# Side-chain edits in a minibinder against Acinetobacter RimI

The target is the ribosomal protein S18 acetylase RimI from Acinetobacter.

Target sequence: MIELADFKDHQDILAVIEQSILSCVADHQNEPKKIEAWLSNKTSDQLKMWLQQHIGYSYKIDNRVQGFILFSASGYIFLNYVSPKHQGHGIGSALLHTATTHLNTLQINTLHVESTLTAANFYKNSGFVCTETLYEHQKPCAYVMQKTI

Starting minibinder: MNVLDIELSDAGGRVFPFRLELDGPGAEMLFKRLRRYAEEFKKAEGDPEKQLEQLKKIHRAVEQYQIRDVSYSEDLEELSDTLSALIADREN

Co-folded model of the target and the binder:
């Protein structure tokens, strides 16, 4: 069941974010400093601010958050994380569809995302096209992508 | 310490200079992106649609960095607020 994210669920939401980031081996190579930096601002205080400033939805299974999406009212996806145990079951696609429906009511017709290496195939298979590749030390590290909705 | 100097403008030509200083993971890549987009913004003088596109690219890059990599920078927050106003100005 997908519902607007509620700060009361912050512990579950943060757990999904952490579990998903830890699984992104293509992006951080299990290097402790890269993981620590990526997780450093994923705190309850930051989440509270993000939910006040942007739009969040939670995917729940048995009343526990297993997926979380955060996006701006202008059509930019900041976070789209799914618990590793439930990946490959359409949760990310369902959250993306919910965000699309919400943004269409705001007359927004383009979604934008900066995809991690791990998520690149997900967004490509979801109809996003890459408009720019970002490089670090001459290797791809992220893909700037968009989709007409 | 990474340092970026960029210049943006509203539709009427009023100039908004920014000097940004930032350290940490991803700061160098962010500033390279912002410099490139700001250069394209300047080159697009006389093309309002292309200038708006570059402002939106800068805005998205700053917001993504603040959420994904670093949660707070006074310089980035000021830039983000100004970008929101510049985009709204050009869309009216």
């Amino acid at each position: 069941m997908i519902e607007l994210a509620d700060f009361k669920d912050h512990q579950d939401i943060l757990a999904v974010i952490e579990q998903s980031i830890l699984s992104c081996v293509a992006d951080h190579q299990n290097e402790p400093k890269k993981i620590e930096a990526w997780l450093s601002n994923k705190t309850s205080d930051q989440l509270k601010m993000w939910l006040q400033q942007h739009i969040g939805y939670s995917y729940k299974i048995d009343n526990r958050v297993q997926g979380f999406i955060l996006f701006s009212a202008s059509g930019y996806i900041f976070l789209n994380y799914v618990s590793p145990k439930h990946q490959g079951h359409g949760i990310g696609s369902a959250l993306l569809h919910t965000a699309t429906t919400h943004l269409n009511t705001l007359q927004i017709n383009t979604l934008h995302v900066e995809s991690t290496l791990t998520a690149a195939n997900f967004y490509k298979n979801s109809g996003f096209v890459c408009t720019e590749t970002l490089y670090e030390h001459q290797k791809p590290c992220a893909y700037v992508m968009q989709k007409t909705i | 310490m990474n340092v970026l100097d960029i210049e943006l403008s509203d539709a009427g030509g009023r100039v908004f200079p920014f000097r940004l200083e930032l350290d940490g993971p991803g700061a160098e890549m962010l500033f390279k992106r912002l410099r490139r987009y700001a250069e394209e913004f300047k080159k697009a003088e006389g093309d309002p649609e292309k200038q708006l596109e570059q402002l939106k690219k800068i805005h998205r890059a700053v917001e993504q960095y603040q959420i994904r990599d670093v949660s707070y920078s006074e310089d980035l927050e000021e830039l983000s607020d100004t970008l929101s106003a510049l985009i709204a100005d050009r869309e009216n």

All structures and binding outcomes described here are computed predictions, and none has been measured.

## Round 1

Lysine in place of the binder's Arg68, in helix 2, is predicted to be advantageous. Arginine lies against target Trp38 and forms a salt bridge with Glu114. Lysine gives up both, keeps a main-chain hydrogen bond to target Lys42, and bonds to the backbone of Glu114. Binder Arg60 also gains a hydrogen bond to target His112. The slimmer side chain may fit the site more easily, and this design becomes the current lead.

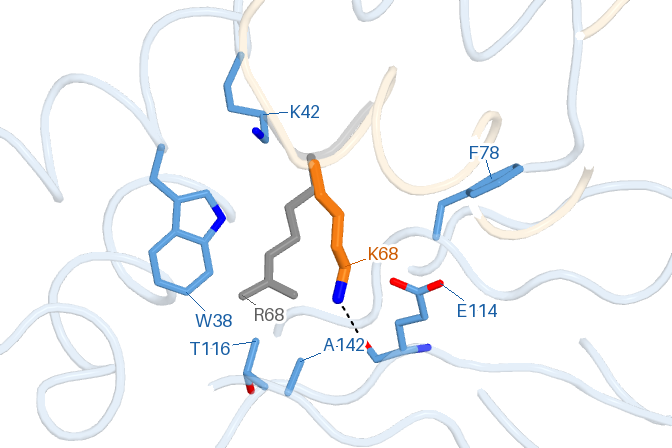
Lysine in place of Arg68 near target Trp38, Lys42 and Glu114, with the old side chain gray, the new one orange and target residues blue. Only one of the repeated predictions is pictured each time, with dashes for its possible hydrogen bonds; the description keeps to bonds found in a majority of the models.

## Round 2

With aspartate in place of Glu63, asparagine in place of Lys68 and isoleucine in place of Val70, computed binding goes down sharply. The shorter Asp63 still meets target Phe78 but no longer reaches Tyr76. Asn68 loses both of lysine's hydrogen bonds, while loop position 70 only grazes the target with either side chain. The lost contacts in helix 2 are a plausible cause, and the edits are discarded.

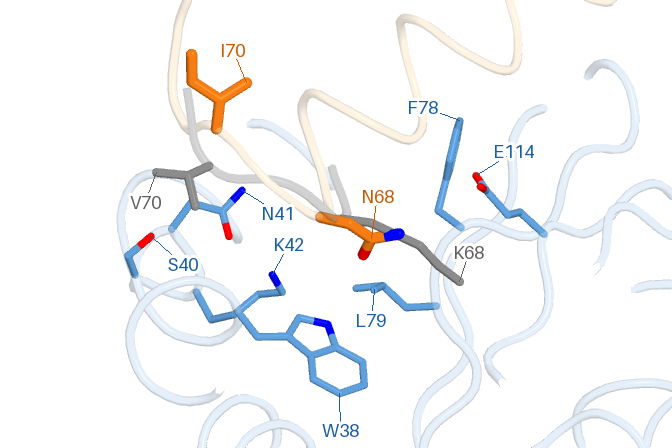
Asparagine in place of Lys68 and isoleucine in place of Val70, near target Trp38, Asn41, Lys42 and Phe78.

## Round 3

Phenylalanine in place of Arg60, histidine in place of Gln64 and asparagine in place of Lys68 give a design that is superior by the score. Arg60 meets target Tyr76 and His112, whereas Phe60 spreads across Tyr76, Phe78, Val113 and Glu114, a partly aromatic strand surface suited to a nonpolar ring. His64 stays against target Glu114 but loses glutamine's contact with Phe78 and its bond to the Ile77 backbone.

Asn68 now hydrogen-bonds to the backbone of target Phe78, so its role seems to depend on its neighbors. All three edits enter the current lead, with no way to divide the credit.

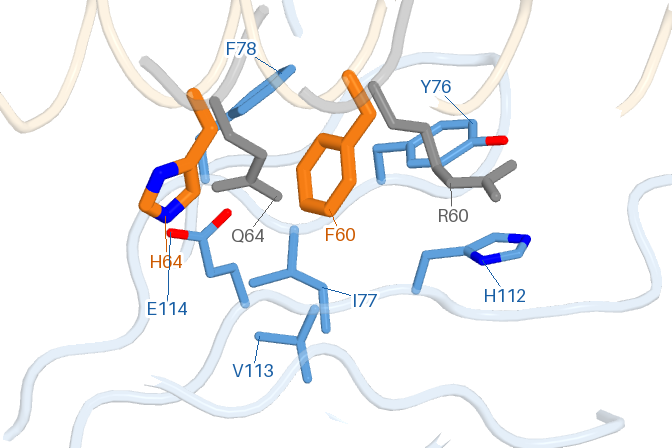
Phenylalanine in place of Arg60 and histidine in place of Gln64, beside target Tyr76, Phe78, Val113 and Glu114.

## Round 4

Computed binding goes up with alanine in place of Met29, valine in place of Ile67 and arginine in place of Asp69. In helix 1, Ala29 trades methionine's packing against target Glu136 and Cys141 for a main-chain bond to Glu136. Val67 preserves isoleucine's contacts with the hydrophobic Trp50, Phe78 and Leu79, along with its main-chain bonds to Asn41 and Lys42.

Loop position 69, previously without a stable partner, now bonds through its backbone to target Asn41. Binder His64 gains a hydrogen bond to Glu114, although binder Glu28 approaches the like-charged Glu136. The added bonds may outweigh that repulsion, and all three edits are carried forward.

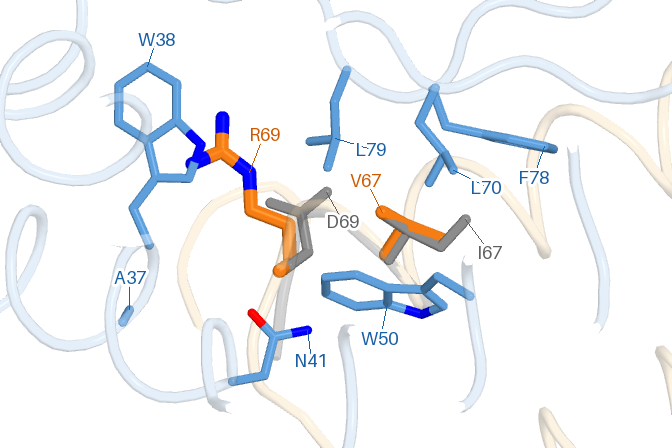
Valine in place of Ile67 and arginine in place of Asp69, near target Asn41, Trp50, Phe78 and Leu79.

## Round 5

Methionine in place of Lys32, tyrosine in place of Phe60 and glycine in place of Asn68 are together predicted to be damaging. Position 32 remains peripheral. Tyr60 adds hydrogen bonds to the target backbone at Ile77 and Glu114 but loses the contact that Phe60 makes with His112 in the current lead. Gly68 exchanges the bond to target Phe78 for a main-chain bond to Lys42. Glycine's flexibility or the cost of burying a hydroxyl could be responsible, and the current lead stands.

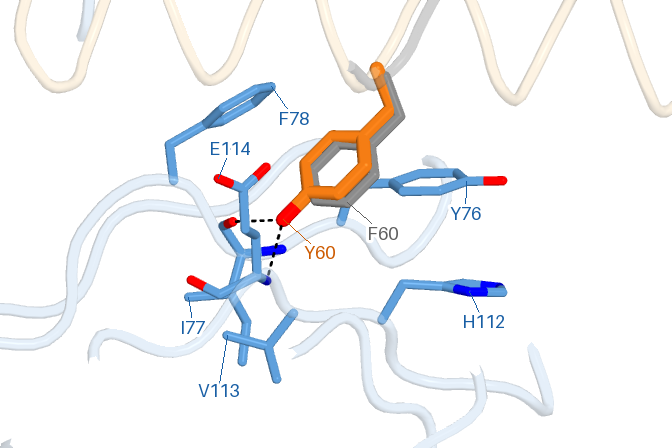
Tyrosine in place of Phe60, among target Ile77, Phe78, His112 and Glu114.

## Round 6

Arginine in place of both Lys56 and Lys57, with glycine in place of Tyr72, leaves computed binding about level. Arg57 turns a glancing contact with target Glu132 into a salt bridge, position 56 still only brushes Tyr76, and position 72 stays clear. Binder Arg69 swaps its bond to target Asn41 for contact with Trp38. The extra ion pair brings no evident net benefit, and the edits are not kept.

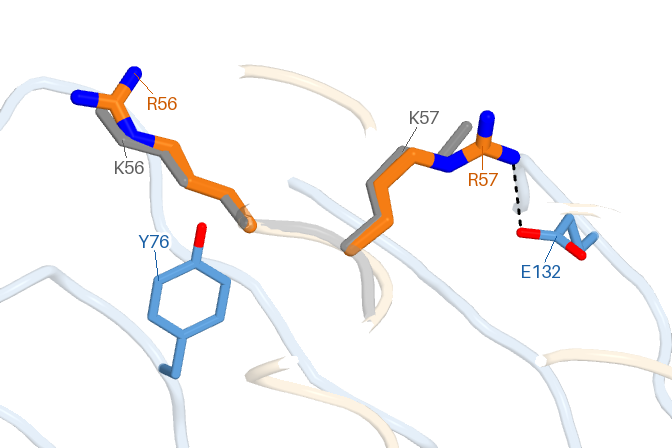
Arginine in place of Lys56 and Lys57, near target Tyr76 and Glu132.

## Round 7

Lysine in place of Tyr37, in helix 1, is inferior by the score. Tyrosine both rests against target Glu132 and hydrogen-bonds to it, while lysine offers only a salt bridge. Binder Arg33 also engages Glu132, His64 shifts its bond to the backbone of Glu114, and Arg69 releases Asn41. This single edit suggests that the ring's fit is worth more than another complementary charge, so Tyr37 stays.

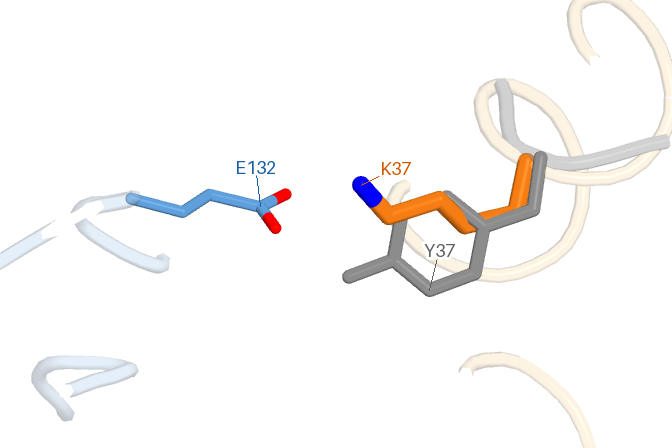
Lysine in place of Tyr37, facing target Glu132.

## Round 8

Glutamate in place of Gly26, valine in place of Lys32 and isoleucine in place of Val67 are predicted to be tolerated, without displacing the current lead. Loop residue Glu26 keeps the main-chain bond to target Glu136 and adds contact with Cys141, but brings its charge near Glu114. Val32 makes no lasting contact. Ile67 reproduces valine's interactions, suggesting that either branched residue suits this hydrophobic patch.

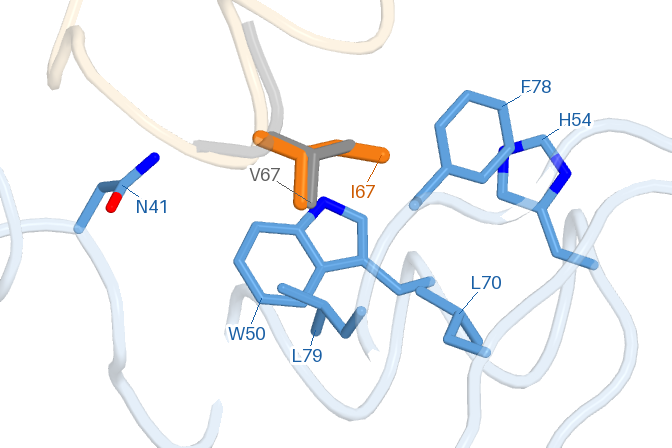
Isoleucine in place of Val67, against target Trp50, Phe78 and Leu79.

## Round 9

Computed binding goes down with phenylalanine in place of Leu30, arginine in place of Phe60 and valine in place of Arg69. Position 30 stays off the interface. Arg60 bonds to target His112 but abandons Phe78 and Val113, and Val69 loses the bond to Asn41. The binder also shifts on the target, with its His64 leaving Phe78 for Tyr76. The result is consistent with Phe60 acting as an anchor, though it does not isolate that role, and the edits are dropped.

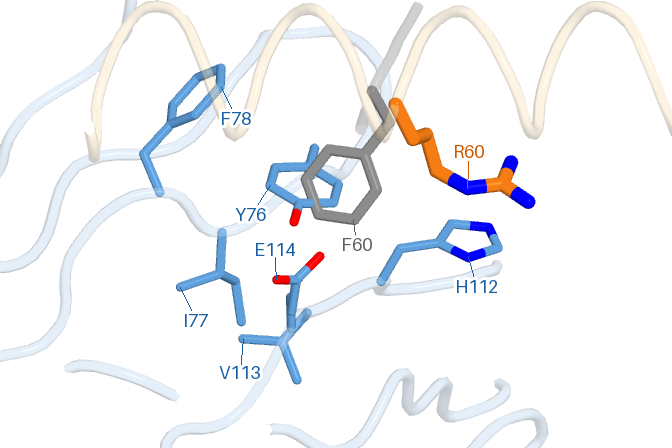
Arginine in place of Phe60, beside target Tyr76, Phe78, His112 and Val113.

## Round 10

Leucine in place of Val70 is roughly equivalent by the score and is not adopted. It ceases to pack against target Ala37 but keeps the contact with Ser40 and the backbone-to-backbone bond with Ala37, which either residue can supply.

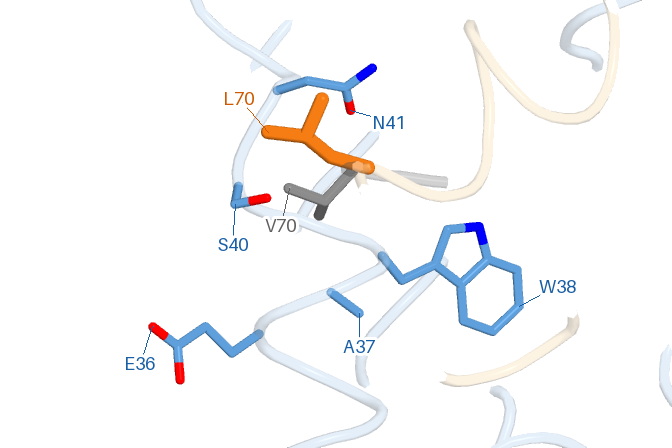
Leucine in place of Val70, near target Ala37 and Ser40.

## Round 11

Glutamine in place of Glu63 is predicted to be tolerated. Both side chains lie against target Phe78 and have similar length, so the charge appears dispensable. The current lead retains glutamate.

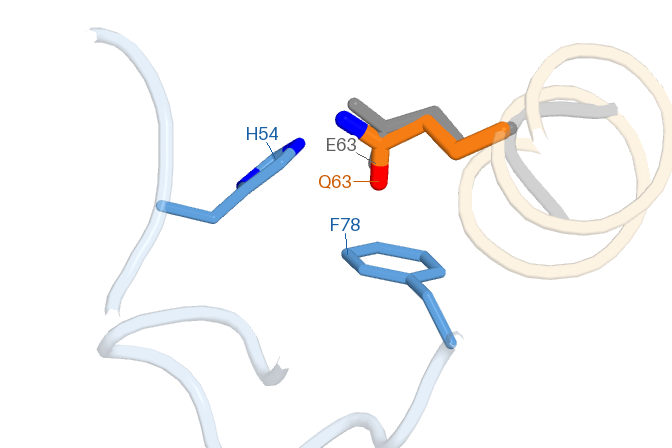
Glutamine in place of Glu63, near target His54 and Phe78.

## Round 12

With histidine in place of Ser73, computed binding hardly moves, and serine stays. Neither residue holds a contact from this loop position. The main-chain bond to target Asn41 simply passes from binder Arg69 to Val70.

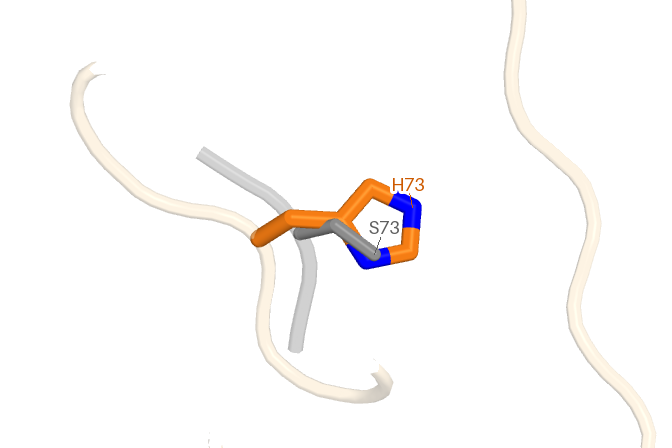
Histidine in place of Ser73, with no target residue close enough to be drawn.

## Round 13

Glutamate in place of Pro25 makes little difference by the score. This loop position keeps its contact with target Ala37 and adds Lys34, but forms no salt bridge with it. The edit is set aside.

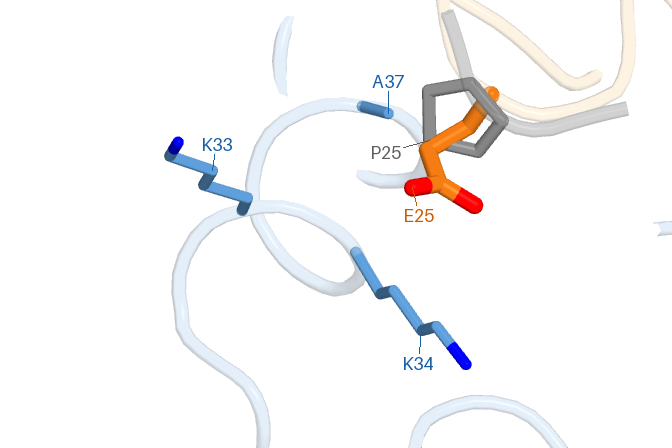
Glutamate in place of Pro25, near target Lys33, Lys34 and Ala37.

## Round 14

Tyrosine in place of Arg33, serine in place of Glu63 and methionine in place of Val67 are predicted to be severely damaging. Tyr33 lies against target Glu132 and Leu134 but cannot retain arginine's salt bridge to Glu114. Ser63 still touches Phe78, with less surface to offer, and the unbranched Met67 loses Leu79. Binder His64 also leaves Phe78, and Arg69 releases Asn41. Several supports may be failing together, and the current lead is unchanged.

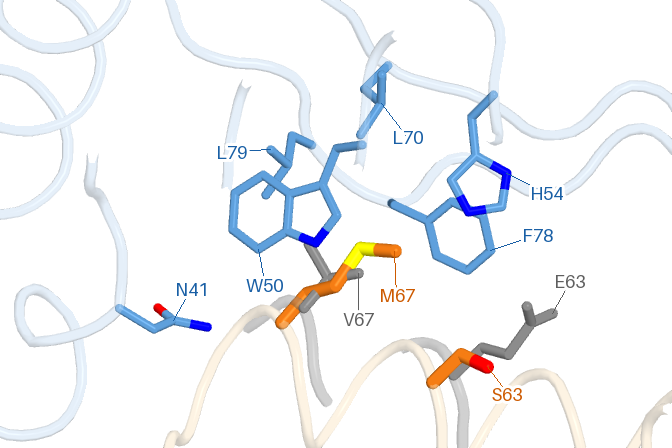
Methionine in place of Val67 and serine in place of Glu63, near target Trp50, Phe78 and Leu79.

## Round 15

Aspartate in place of Gly26, glutamate in place of Tyr37 and methionine in place of Phe60 yield a design that is inferior by the score and is not kept. Asp26 touches target Cys141 but loses the bond to Glu136 and sits near its negative charge. Glu37 likewise confronts target Glu132, where tyrosine made a hydrogen bond. Met60 retains only Tyr76 among the ring's partners. Repulsion and reduced packing probably both contribute.

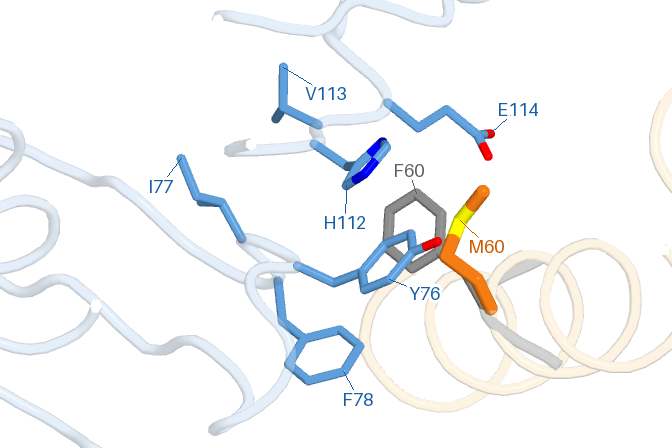
Methionine in place of Phe60, beside target Tyr76, Phe78, His112 and Val113.

## The final design and what the target favors

The best design is the one from round 4, which carries Ala29, Phe60, His64, Val67, Asn68 and Arg69. It is far superior to the start by the score, and its interface is predicted with confidence.

Final minibinder: MNVLDIELSDAGGRVFPFRLELDGPGAEALFKRLRRYAEEFKKAEGDPEKQLEQLKKIHFAVEHYQVNRVSYSEDLEELSDTLSALIADREN

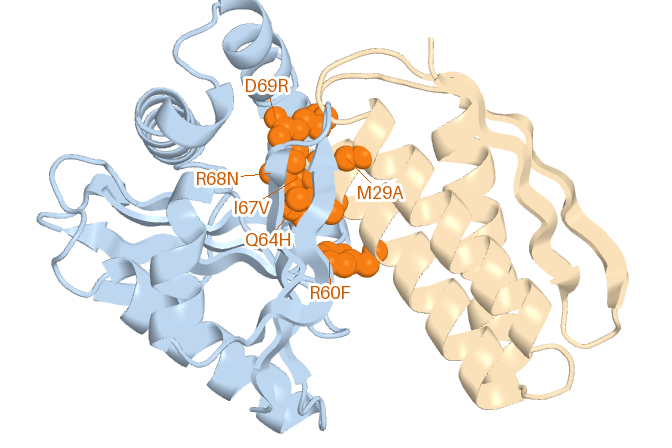
The whole final complex, with the target pale blue, the binder pale orange and the side chains that differ from the start shown as orange spheres.

In helix 2, the predictions favor phenylalanine at position 60, over target Tyr76, Phe78, His112 and Val113, and valine or isoleucine at 67, against Trp50, Phe78 and Leu79. Position 63 accepts glutamate or glutamine beside Phe78. Binder His64 and Asn68 supply hydrogen bonds to target Glu114 and the Phe78 backbone, while the binder's main chain from 66 to 70 holds Ala37, Asn41 and Lys42.

Helix 1 faces an acidic surface, where the favored design pairs Arg33 with target Glu114, and Arg36 and Tyr37 with Glu132. Binder positions 25, 70 and 73 each accept an alternative with little predicted effect.

The clearest edit to avoid is lysine in place of Tyr37, since it lowers computed binding by itself. Evidence from combined edits also argues against an acid at 37, replacing Arg33 or Phe60, shortening residue 63, and introducing methionine at 67 or glycine at 68.